# Refining a nanobody against an AraC family regulator

The starting design is a 124-residue nanobody set against a mostly helical surface of an AraC family transcriptional regulator from Alteromonadales. The target sequence may represent just one domain. All structures and effects on binding described here are computed predictions, not laboratory measurements.

Target sequence: MAHLSISALERRFKKYLAKTAKQFIRQIRLDNARRLLVETKLPIAQVAYQSGFSDHSYFSRHFKLMFGQLPLQLRQQRLSSIGVI

Starting nanobody: QVQLVESGGSLVQPGGSLRLSCAASGRTFSIQMMGWFRQAPGKEREFVAAIAWNTGVTNYADSAKGRFTLSRDNTKNTVYLQMNSLKPDDTAVYYCAADLDITDEMDPKKVDYWGQGTQVTVSS

Residues are numbered sequentially along each chain, not by an antibody scheme. In the nanobody's CDR3 loop, Asp99 and Asp112 form salt bridges with the target's Lys19, Asp101 with its Arg26, and Asp104 with its Arg61. Met33 in CDR1, Thr55 and Val57 in CDR2, and Ile102 in CDR3 gather around the target's Leu65.

## Round 1: Asp99 to Val, Ile102 to Asn, Thr103 to Arg

Asp99 pairs with the target's Lys19, Ile102 rests on its Leu65 and Met66, and Thr103 grazes its His62 and Leu65. The variant comes out behind the start in the prediction, with no reliable pose. Losing both a charge pair and a hydrophobic contact could explain this, though the mutations cannot be judged separately.

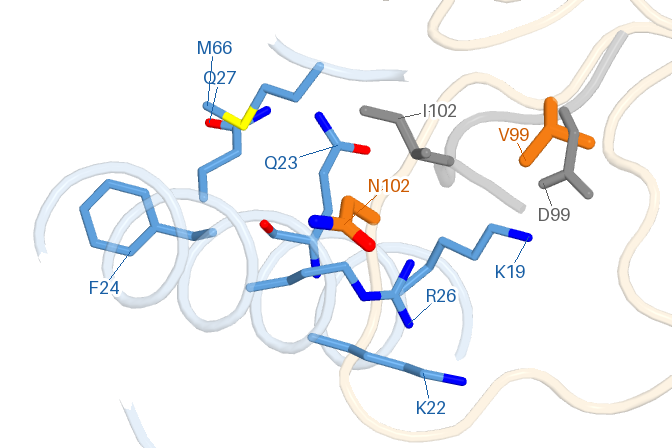
Ile102 to Asn and Asp99 to Val, overlaid on the earlier pose near the target's Lys19, Arg26 and Met66, with old side chains gray, new ones orange and target residues blue. Throughout, dashed lines are the polar contacts of just the one model drawn; the description keeps to bonds found in a majority of the models.

## Round 2: Met33 to Glu, Leu100 to Lys, Thr103 to Glu

Met33 lies against the target's Leu65. Leu100 only brushes the target's Tyr16, Lys19 and Gln23, and Thr103 is similarly peripheral. The prediction puts this trio behind, and its placement is uncertain. Charges beside a leucine, or a lysine facing another lysine, may be responsible.

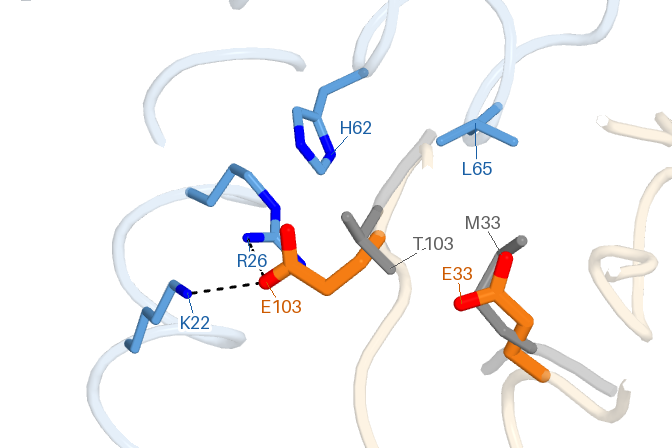
Thr103 to Glu and Met33 to Glu, with the target's Arg26, His62 and Leu65.

## Round 3: Leu100 to Glu

Leu100, at the fringe near the target's Lys19 and Gln23, now changes alone. The result is about level in the prediction, so the starting design stays. Glu100 makes a backbone hydrogen bond with the target's Gln23 but no salt bridge, which suggests its side chain adds little.

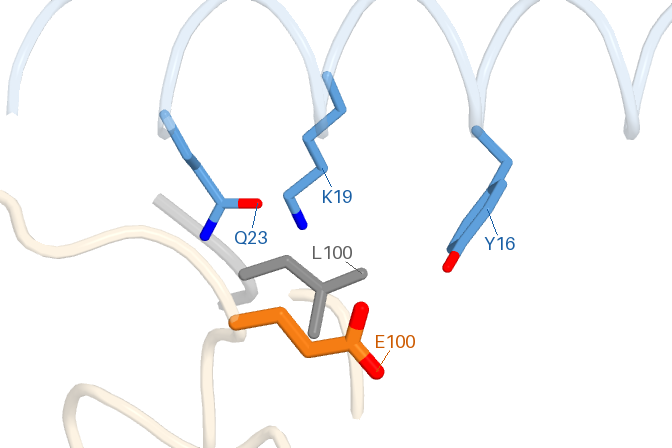
Leu100 to Glu, with the target's Tyr16, Lys19 and Gln23.

## Round 4: Asp112 to Trp

Asp112 is one of the acids paired with the target's Lys19. With tryptophan there, the design comes out behind in the prediction. No dependable pose emerges, perhaps because a bulky ring arrives and nothing makes up for the lost charge.

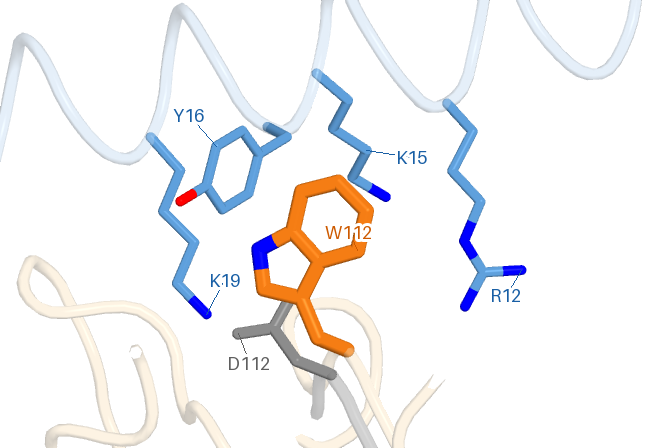
Asp112 to Trp, with the target's Lys15, Tyr16 and Lys19.

## Round 5: Leu100 to Glu, Lys110 to Asp, Asp112 to Pro

All three CDR3 positions lie near the target's Lys19: Leu100 and Lys110 skim it, while Asp112 forms a salt bridge. This combination comes out far ahead in the prediction and becomes the best design so far.

Asp110 lies against the target's Lys19 and makes a backbone hydrogen bond with it, whereas Glu100 and Pro112 hold no steady contact. Elsewhere, Thr103 gains a hydrogen bond to the target's His62, Asp104 meets its Leu65, and Glu105 meets its Tyr58. Reversing a charge beside the lysine may ease repulsion, and proline may stiffen the loop, but neither is tested alone.

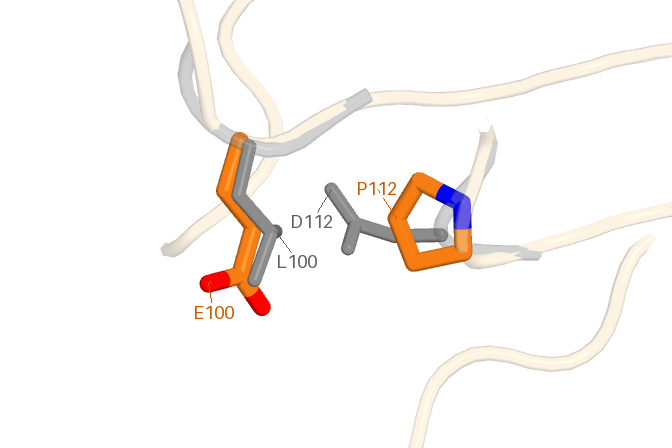
Leu100 to Glu and Asp112 to Pro, with the earlier binder overlaid on the new pose and no target residue near enough to draw.

## Round 6: Val57 to Gln

Val57 in CDR2 nestles against the target's Lys64, Leu65 and Gly68. Glutamine leaves the design far behind in the prediction, without a trustworthy pose. A longer, polar side chain probably fits poorly where compact valine sits.

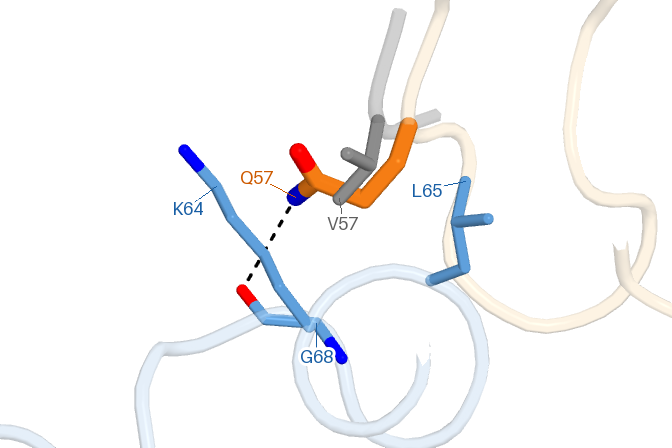
Val57 to Gln, with the target's Lys64, Leu65 and Gly68.

## Round 7: Asp104 to Ser

Asp104 touches the target's Arg61 and Leu65 and forms a salt bridge with the arginine. In the prediction, serine comes out behind. It still touches and hydrogen bonds to the target's Arg61, and makes a backbone hydrogen bond with its His62, but these neutral contacts apparently cannot replace the charge pair.

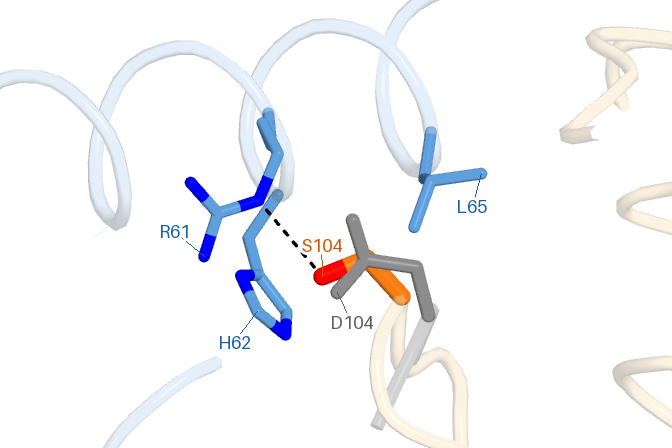
Asp104 to Ser, with the target's Arg61, His62 and Leu65.

## Round 8: Ala52 to Glu, Thr55 to Asn, Asp101 to Tyr

Ala52 touches the target's Leu65, while Thr55 hydrogen bonds to that leucine's backbone and rests on the target's Phe67 and Gly68. Asp101 meets the target's Gln23 and pairs with its Arg26. The variant falls far behind in the prediction and has no settled placement. Crowding in CDR2 and the missing acid are both plausible causes.

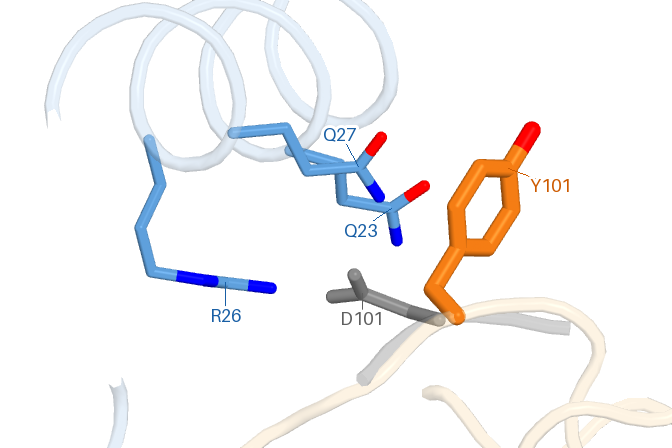
Asp101 to Tyr, overlaid on the earlier pose, with the target's Gln23, Arg26 and Gln27.

## Round 9: Ile102 to Phe

Ile102 sits on the target's Leu65 and Met66 and makes a backbone hydrogen bond with its Arg26. Phenylalanine comes out far behind in the prediction, with no convincing pose. The ring is hydrophobic too, so its size or shape is the likely problem.

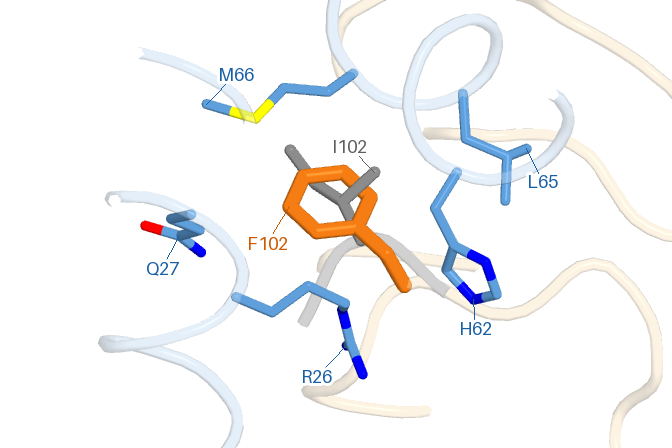
Ile102 to Phe, with the target's Arg26, His62, Leu65 and Met66.

## Round 10: Thr55 to Val

Thr55 hydrogen bonds to the backbone of the target's Leu65 and contacts its Phe67 and Gly68. The prediction places valine behind. It keeps the latter contacts but loses the hydrogen bond. Because the two side chains are so alike in shape, this points to the value of threonine's hydroxyl.

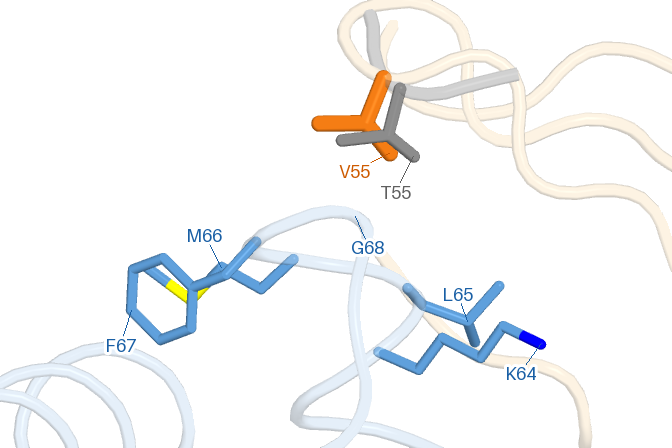
Thr55 to Val, with the target's Leu65, Phe67 and Gly68.

## Round 11: Ile102 to Val

Ile102, resting on the target's Leu65 and Met66, is shortened by one carbon. The variant comes out ahead in the prediction and is carried forward. Val102 keeps the same contacts, including the backbone hydrogen bond with the target's Arg26. Glu100 gains a backbone hydrogen bond with the target's Gln23, and Asp110 a salt bridge with its Lys15. The smaller side chain may let CDR3 settle more comfortably.

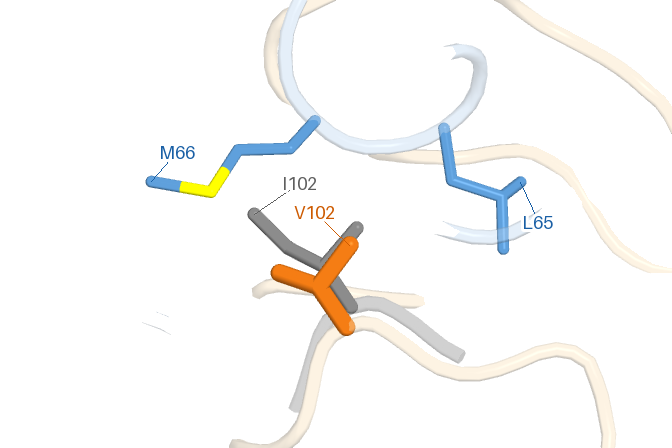
Ile102 to Val, with the target's Leu65 and Met66.

## Round 12: Ala52 to Arg, Asp101 to Gly, Pro112 to Leu

Ala52 contacts the target's Leu65, Asp101 engages its Gln23 and Arg26, and Pro112 just reaches its Lys19. Together, the mutations come out far behind in the prediction, leaving the pose unresolved. Added bulk at position 52, a lost salt bridge and a looser CDR3 could each contribute.

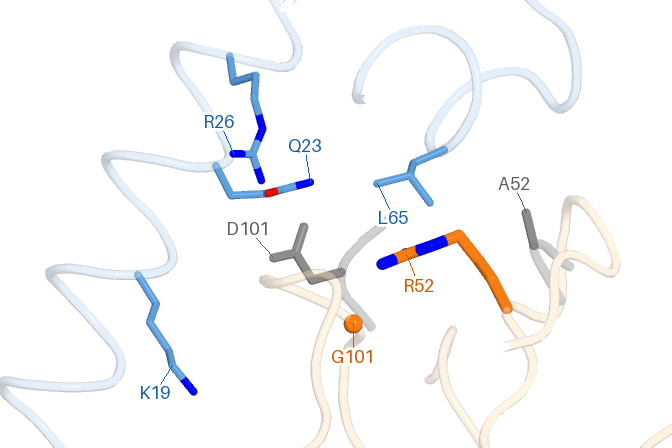
Asp101 to Gly and Ala52 to Arg, with the target's Gln23, Arg26 and Leu65.

## Round 13: Asn59 to Val

Asn59 in CDR2 has no lasting contact with the target. Valine moves the design ahead in the prediction, making this the best design so far. Val59 only grazes the target's Leu65, while Met33 recovers the contact with that leucine it had at the start. A more hydrophobic rim may help, although such light contact hardly explains the gain.

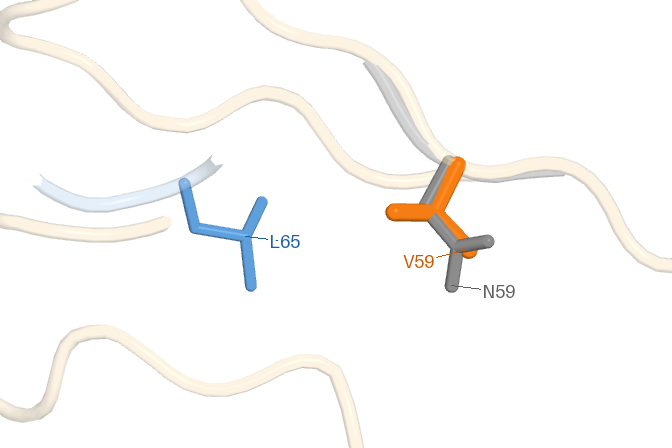
Asn59 to Val, with the target's Leu65.

## Round 14: Val57 to Gln, Val59 to Leu, Asp104 to Ile

Val57 lies on the target's Lys64, Leu65 and Gly68, Val59 brushes its Leu65, and Asp104 pairs with its Arg61. This set lands far behind in the prediction, with no reliable pose. Gln57 alone was costly in round 6, and Ile104 removes an acid, so little can be concluded about Leu59.

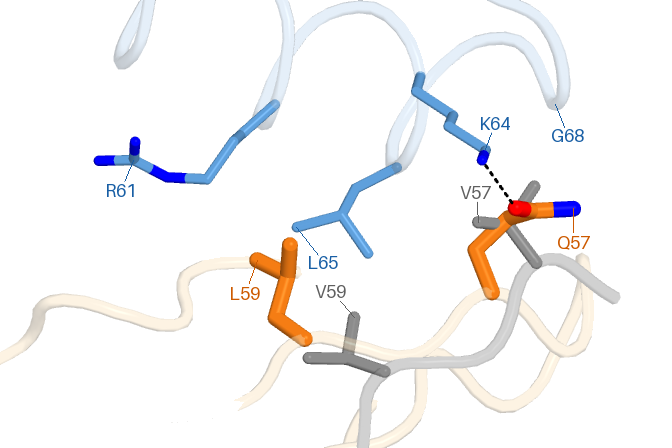
Val57 to Gln and Val59 to Leu, with the target's Arg61, Lys64, Leu65 and Gly68.

## Round 15: Asp104 to Ser

This mutation returns in a design that now carries Val102 and Val59, with Asp104 still touching the target's Leu65 and paired with its Arg61. It comes out far behind in the prediction, this time without a dependable pose. Both serine results suggest that the charge matters, but the contacts do not explain why the penalty grows.

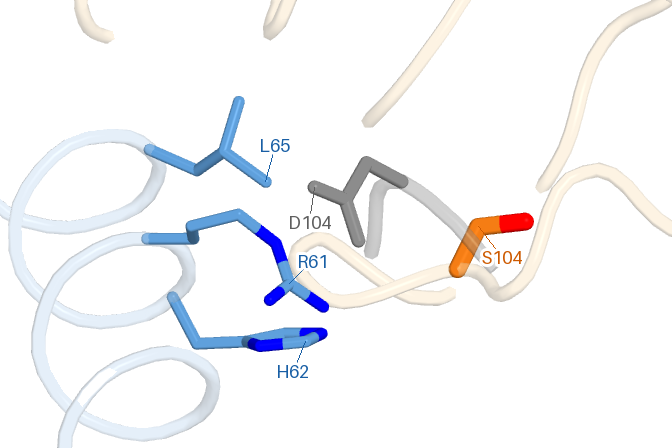
Asp104 to Ser, overlaid on the earlier pose, with the target's Arg61, His62 and Leu65.

## Round 16: Ala52 to Asn

Ala52 presents its methyl group to the target's Leu65. The prediction puts asparagine far behind. Asn52 hydrogen bonds to that leucine's backbone, but Asp104 loses contact with the target's Leu65, and Glu105 with its His62. The larger side chain may shift the fit, so a new hydrogen bond need not be a net gain.

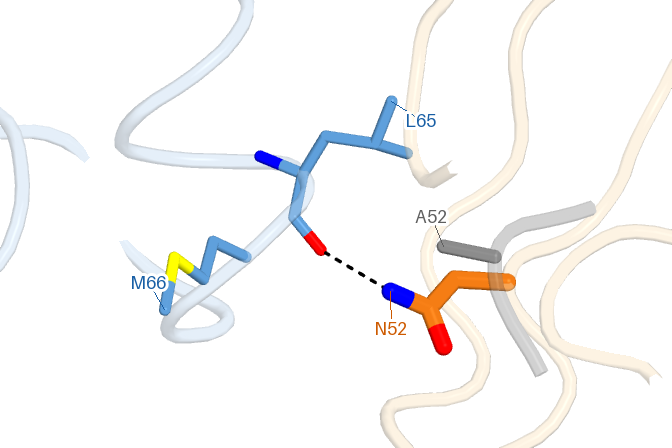
Ala52 to Asn, with the target's Leu65 and Met66.

## The final design and what the target favors

The best design overall comes from round 13 and carries Val59, Glu100, Val102, Asp110 and Pro112. It comes out far ahead of the start in the prediction, though confidence in its modelled interface is only moderate.

Final nanobody: QVQLVESGGSLVQPGGSLRLSCAASGRTFSIQMMGWFRQAPGKEREFVAAIAWNTGVTVYADSAKGRFTLSRDNTKNTVYLQMNSLKPDDTAVYYCAADEDVTDEMDPKDVPYWGQGTQVTVSS

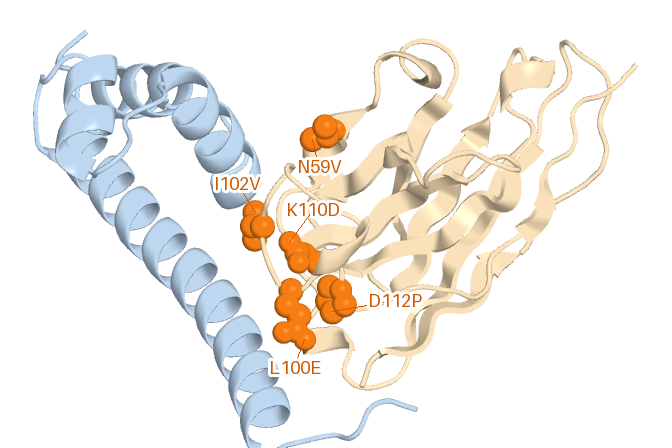
The final complex, with the target pale blue, the nanobody pale orange and side chains that differ from the start as orange spheres.

The predictions favor compact, nonpolar side chains around the target's Leu65 and Met66: alanine at nanobody position 52 and valine at 57, 59 and 102, alongside Met33. They also favor threonine at 55, whose hydroxyl can reach the backbone of the target's Leu65.

Around that patch, the favored design answers positive charges with acids. Asp99 pairs with the target's Lys19, Asp101 with its Arg26, Asp110 with its Lys15, and both Asp104 and Glu105 with its Arg61. Asp104 has the most direct support, since the others are never changed alone.

The predictions argue against larger polar side chains at 52 or 57, an aromatic ring at 102, tryptophan at 112, and giving up the hydroxyl at 55 or the charge at 104.